# Side-chain changes in a minibinder against an insect acylphosphatase

The starting design is a 93-residue helical minibinder that rests its third and fourth helices against an acylphosphatase from Polyneoptera. All structures and outcomes described here come from computational prediction and scoring of the interface, not from measurement.

Target sequence: MGVQDVPAAIVSAEFEVFGQVQGVYFTKYCRDLSLQLGIGGWVKNTKTGTIVGKMQGERPKIEQMVDWLSKTGSPGSKIDRCDFGNWEYLARQEFRGFSIRF

Starting design: QEMSEEENRRMMRLLRRIGRRLNSGEVTIEELQERVRRILSPDGRELFAQMLVQIKENGVEELDEDELYQALQSMKEVFSDEELREIMRVLSQ

Structure prediction before any mutation:
Amino acid sequence: MGVQDVPAAIVSAEFEVFGQVQGVYFTKYCRDLSLQLGIGGWVKNTKTGTIVGKMQGERPKIEQMVDWLSKTGSPGSKIDRCDFGNWEYLARQEFRGFSIRF
Amino acid sequence: QEMSEEENRRMMRLLRRIGRRLNSGEVTIEELQERVRRILSPDGRELFAQMLVQIKENGVEELDEDELYQALQSMKEVFSDEELREIMRVLSQ
């Protein structure tokens, strides 16, 4: 008998990406990947040269997004660090898609 | 070809005008989307719609010039300079 699977919880986190991350379509790639993974939330450029956002989705998908935000980024980006915070478990996603905030 | 400083200023004036007209009810998001429909991909139309919602909600017409310039730089992360020129052409008088 296998271990009973528990439905994945919705995980919510906020992020800030540091590095050479603006001017390289980071927010567009972030949105596209998030939509592919069923992650809701938003992302934007900051006036200080970073990328910030909020993401909510199933844990395995959020883990993939954490890896992308931390290690890969958009083509041409150079990620120095990504900070994550405000981790929560939610019963339901609060966003119906993933948007770029201008 | 990158947009010139004059094109940047024209785009910023256009954004402010769009904000005023959306918030006064003079124009709708649907009307603006229809005007750009032929020059944007389906994905570009969705991104443009998201942008228009934010222009309406965030009071872009009230932004100072530095904030508006930042908004324009954010648009350049999504739309190419060619797409921005076409948007300006179609949405200008």

On binder helix 3, D43 forms salt bridges with target K28 and R31, L47 leans against the same pair, and Q54 hydrogen-bonds to the backbone of target I100 and F102. Binder M51, S74, M75 and V78 gather around F102, the target's last residue. On helix 4, Q70 meets target K47, and E77 hydrogen-bonds to the backbone of the target loop G23–Y25. Each variant is built on, and compared with, the current lead, which is initially this design.

## S74Q and E77N

S74Q with E77N is predicted to weaken binding, and neither is kept. The variant cannot be placed reliably on the target. Glutamine adds bulk beside target F102, while asparagine removes the charge that faced the target loop, so either could be responsible.

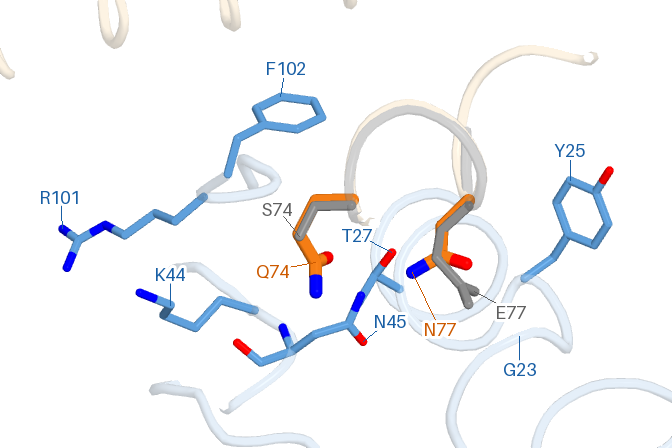
E77N and S74Q overlaid on the earlier pose near target G23, Y25 and F102, with old side chains gray, new ones orange and target residues blue. Only one of the repeated predictions is pictured each time, with dashes for its possible hydrogen bonds; a bond that most other predictions lack is treated as absent in the text.

## Q50T and S74L

The Q50T, S74L variant is inferior by the score and is set aside. Its placement is uncertain. Binder Q50 only grazes target R31, S99 and I100, whereas S74 lies against F102, where leucine may be too large.

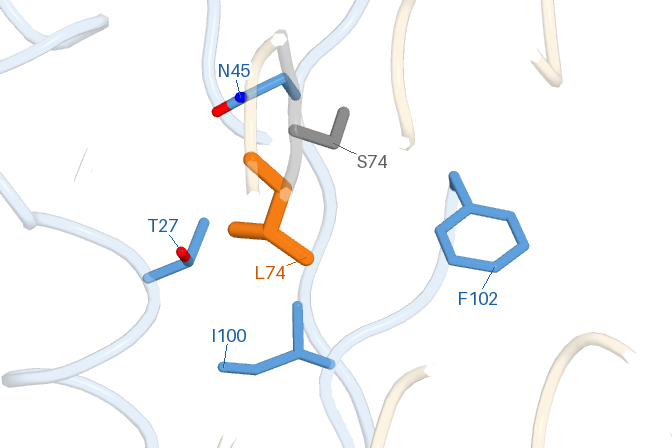
S74L with target T27, N45, I100 and F102.

## Q54Y, M75S and E77A

Together, Q54Y, M75S and E77A make a poorer predicted binder, with no dependable pose, and are dropped. They replace the side chains that bond to the target's C-terminal backbone, cover F102 and engage the loop, so the loss cannot be assigned to one.

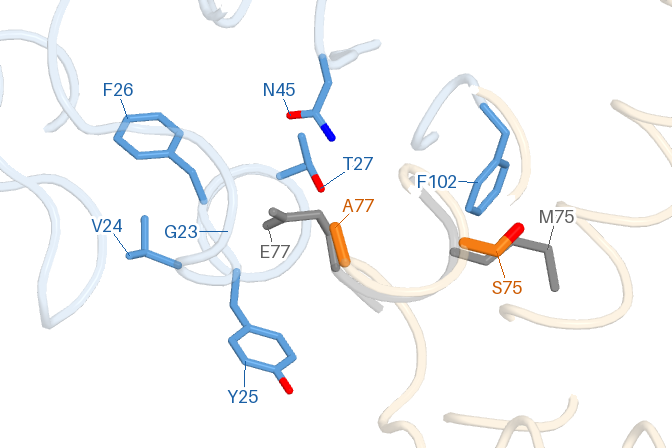
E77A and M75S on the earlier pose, near target G23–T27 and F102.

## Q54I

Q54I alone is computed to be unfavorable, leaving the binding mode unresolved and the current lead unchanged. Isoleucine cannot reproduce glutamine's hydrogen bonds to the backbone of target I100 and F102, which suggests that these bonds help position helix 3.

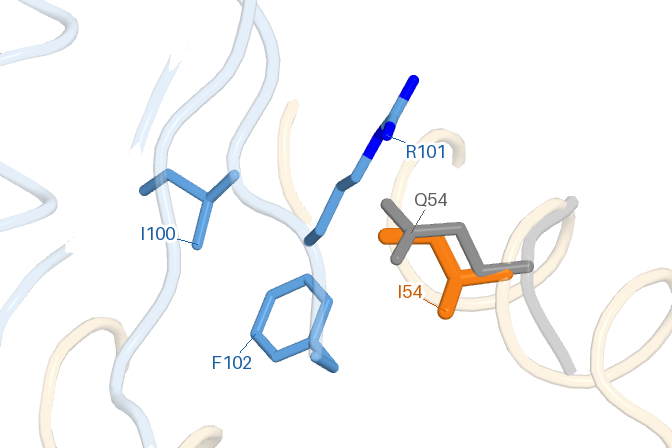
Q54I on the earlier pose, beside target I100, R101 and F102.

## M75Y

With M75Y the modelled interaction gets weaker, and methionine stays. No trustworthy pose emerges. The flexible methionine fits against target F102, perhaps in a space that cannot take a rigid phenol ring.

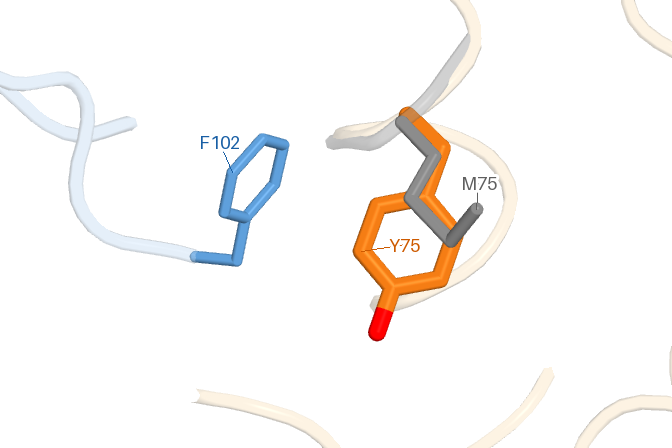
M75Y beside target F102.

## D81P

D81P is predicted to strengthen binding and becomes the current lead. Neither residue at this helix 5 position touches the target consistently. Elsewhere, binder Q70 gains a hydrogen bond to the backbone of target N45, and V78 loses contact with I100. The effect is probably indirect, with proline perhaps stiffening the start of the helix.

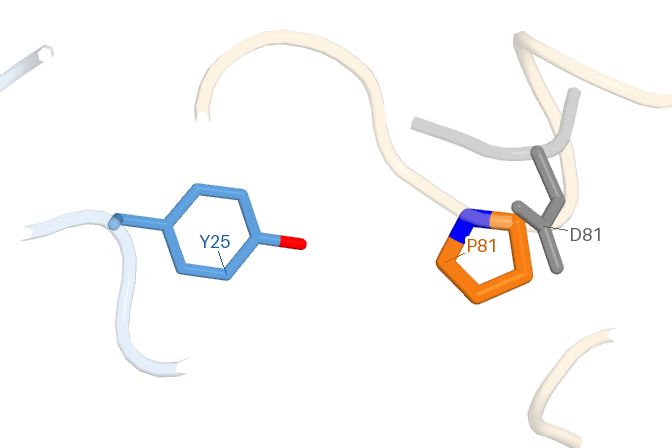
D81P with target Y25.

## E77D

E77D gives a much better predicted binder and is carried forward. In the current lead, glutamate contacts target Q22, G23 and N45 and bonds to the backbone of G23, Y25 and F26. Aspartate instead rests against Y25, bonds to the backbone of Y25 and T27, and makes a further hydrogen bond with T27. Loops that present backbone NH groups often cradle anions, and a side chain shorter by one methylene appears to seat the carboxylate better.

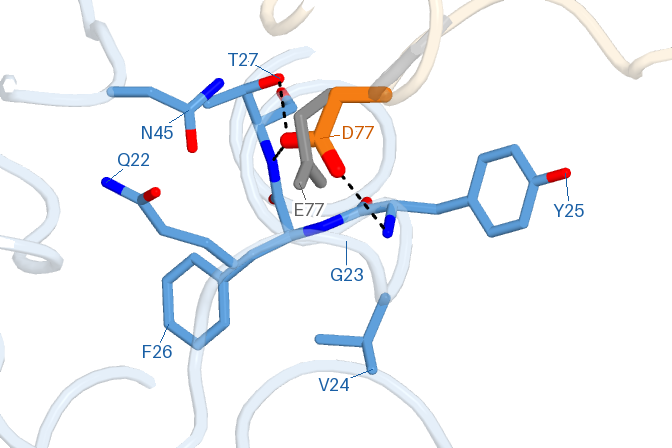
E77D with target Q22–T27 and N45.

## D43S and D77Q

Combining D43S and D77Q is computed to be strongly unfavorable, and both are discarded. Serine gives up the charge that paired with target K28 and R31, and glutamine puts a longer, neutral group at the loop. Without a reliable pose, their contributions remain unclear.

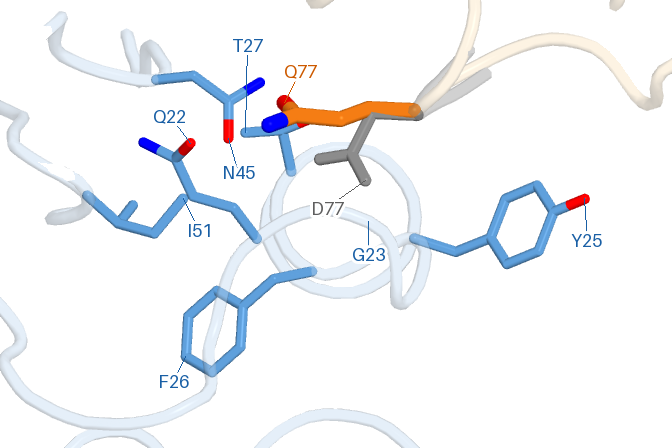
D77Q on the earlier pose, near target G23, Y25, T27 and N45.

## L47I and Q50E

The L47I, Q50E variant is superior by the score and takes over as the current lead. Isoleucine keeps leucine's contacts with target K28 and R31 but loses I100, and binder V78 slips off F102. Glutamate turns a marginal position into a salt bridge with target R31, a plausible contribution, although neither change is tested alone.

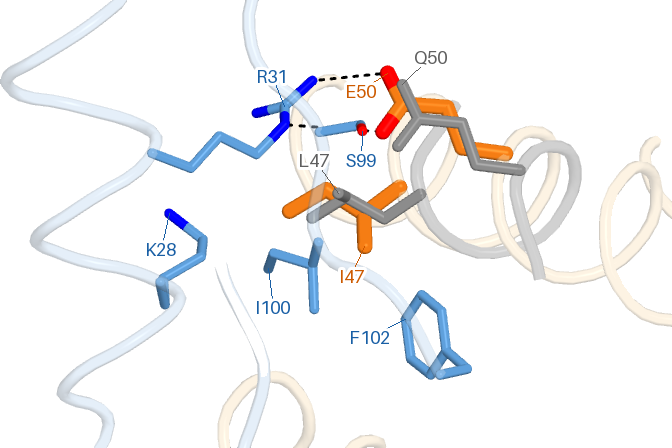
L47I and Q50E with target K28, R31, S99 and I100.

## A71V, L72V and F79Y

A71V, L72V and F79Y jointly make the modelled interaction stronger, and all are retained. V71 presses against target F102, which alanine only brushed. Position 72 stays clear of the target, and position 79 remains at the fringe of target Y25. Binder I47 regains I100, while D43 loses its salt bridges to K28 and R31. Fuller nonpolar enclosure of F102 may explain the gain, but it is not isolated.

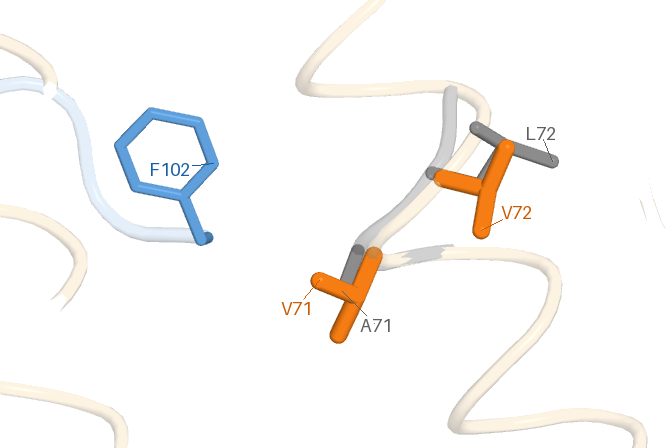
A71V and L72V with target F102.

## E50D and M51F

E50D with M51F leaves predicted binding about the same and is not adopted. Aspartate loses the salt bridge to target R31. Phenylalanine reaches target I100 as well as F102, and binder Q54 and I55 gain contact with F102 as I47 and M75 lose it. Binder D77 also drops its bond to target G23. Gains and losses may cancel.

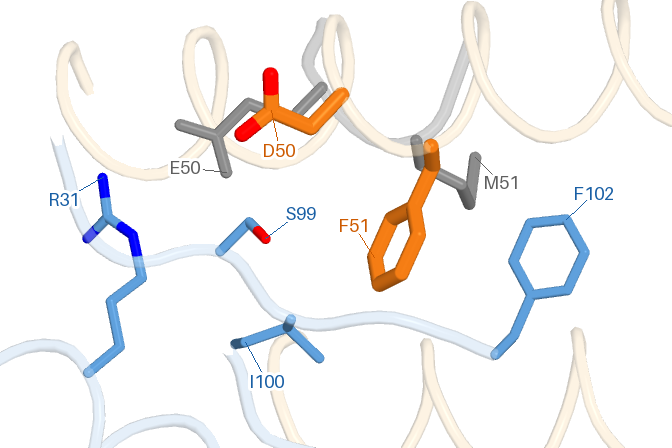
M51F and E50D with target R31, S99, I100 and F102.

## Q70N, D77W and V78L

The combination of Q70N, D77W and V78L is a far poorer predicted binder and goes no further. No pose is dependable. Position 70 borders target K47 and position 78 is peripheral, whereas D77 in the current lead bonds along the target backbone from G23 to T27, and to N45. Replacing it with a bulky indole is the likeliest cause.

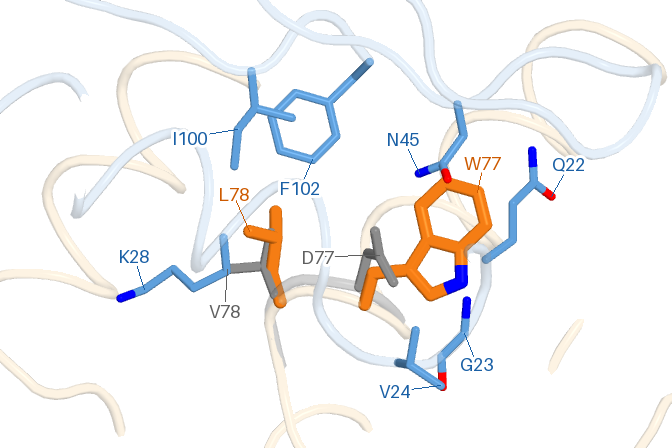
D77W and V78L on the earlier pose, near target Q22–V24, K28 and F102.

## D77V

By itself, D77V is predicted to weaken binding greatly, so aspartate remains. The binder no longer finds a credible placement. Valine is similar in size but cannot accept hydrogen bonds from the target loop, implying that compactness alone is insufficient.

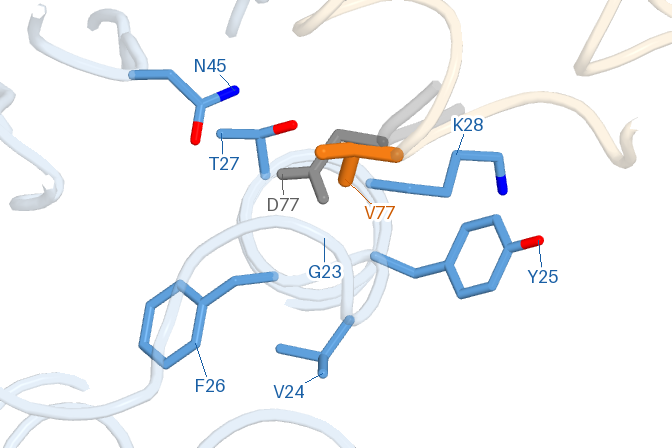
D77V on the earlier pose, with target G23–K28 and N45.

## E46M and E50R

E46M with E50R is inferior by the score and is not kept. Both glutamates form salt bridges with target R31 in the current lead. Methionine only skims R31, and arginine lies against target S99. Binder D43 recovers its bridges to K28 and R31, apparently too little to offset two lost acids and an added positive charge.

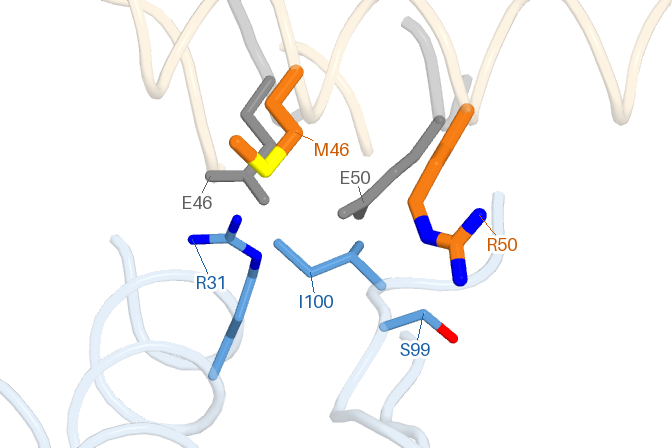
E50R and E46M with target R31, S99 and I100.

## E46W, Q54G and D77Y

Under E46W, Q54G and D77Y the modelled interaction becomes much weaker, and the current lead stands. The pose is undetermined. The changes remove a salt-bridge partner of target R31, the amide that bonds to I100 and F102, and the carboxylate at the loop, and any of these could contribute.

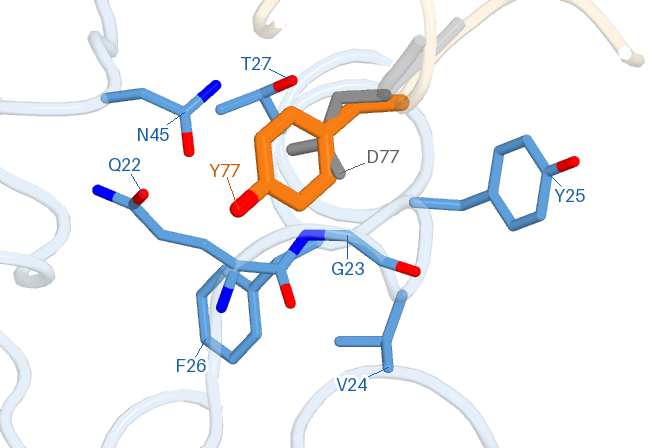
D77Y on the earlier pose, with target Q22–T27 and N45.

## E50D and P81L

E50D with P81L is computed to be roughly neutral and is not carried forward. Aspartate again fails to bridge to target R31, leucine loses proline's faint contact with target Y25, and binder D77 loses its bond to N45. Neither the E50 bridge nor the proline therefore seems essential in this background.

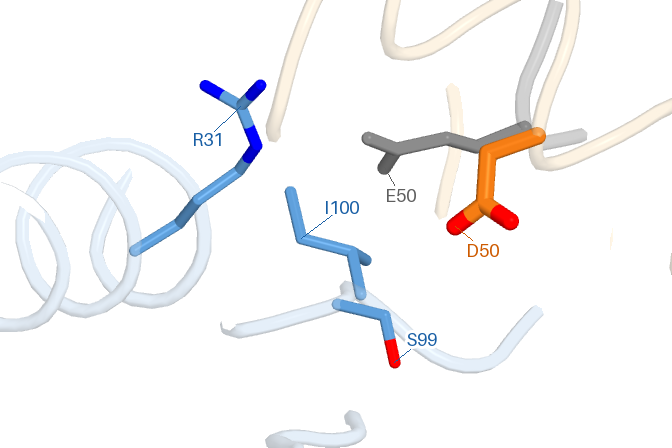
E50D with target R31, S99 and I100.

## The final design and what the predictions favor

The best design overall carries L47I, Q50E, A71V, L72V, E77D, F79Y and D81P. It is a far better predicted binder than the start, and its interface is modelled with confidence.

Final design: QEMSEEENRRMMRLLRRIGRRLNSGEVTIEELQERVRRILSPDGREIFAEMLVQIKENGVEELDEDELYQVVQSMKDVYSPEELREIMRVLSQ

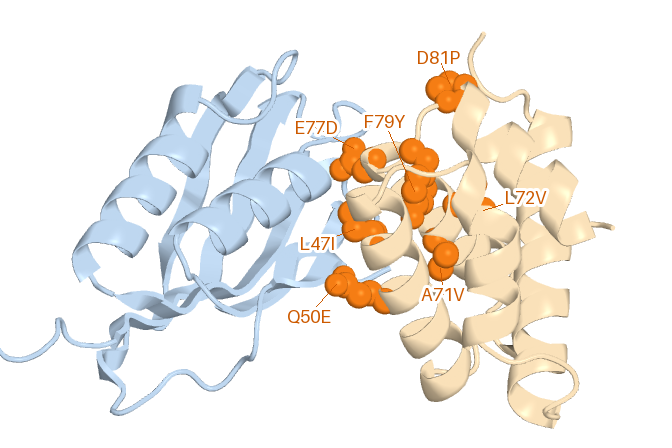
The final complex, with the target pale blue, the binder pale orange and side chains that differ from the start as orange spheres.

Above all, the predictions favor a short carboxylate at binder position 77, bonded to the target backbone from G23 to T27. Glutamate serves less well, and every variant with an uncharged residue there fares worse. They also favor glutamine at 54 for the backbone of target I100 and F102, and a close-fitting shell around F102 from binder I47, M51, V71, S74 and M75. Position 51 appears to tolerate phenylalanine, but tyrosine at 75 is disfavored, and larger residues at 74, tried only alongside other changes, are suspect.

Near target R31, the predictions favor acidic side chains such as binder E46 and E50. Individual salt bridges seem dispensable, but exchanging both acids for nonpolar and basic residues is best avoided.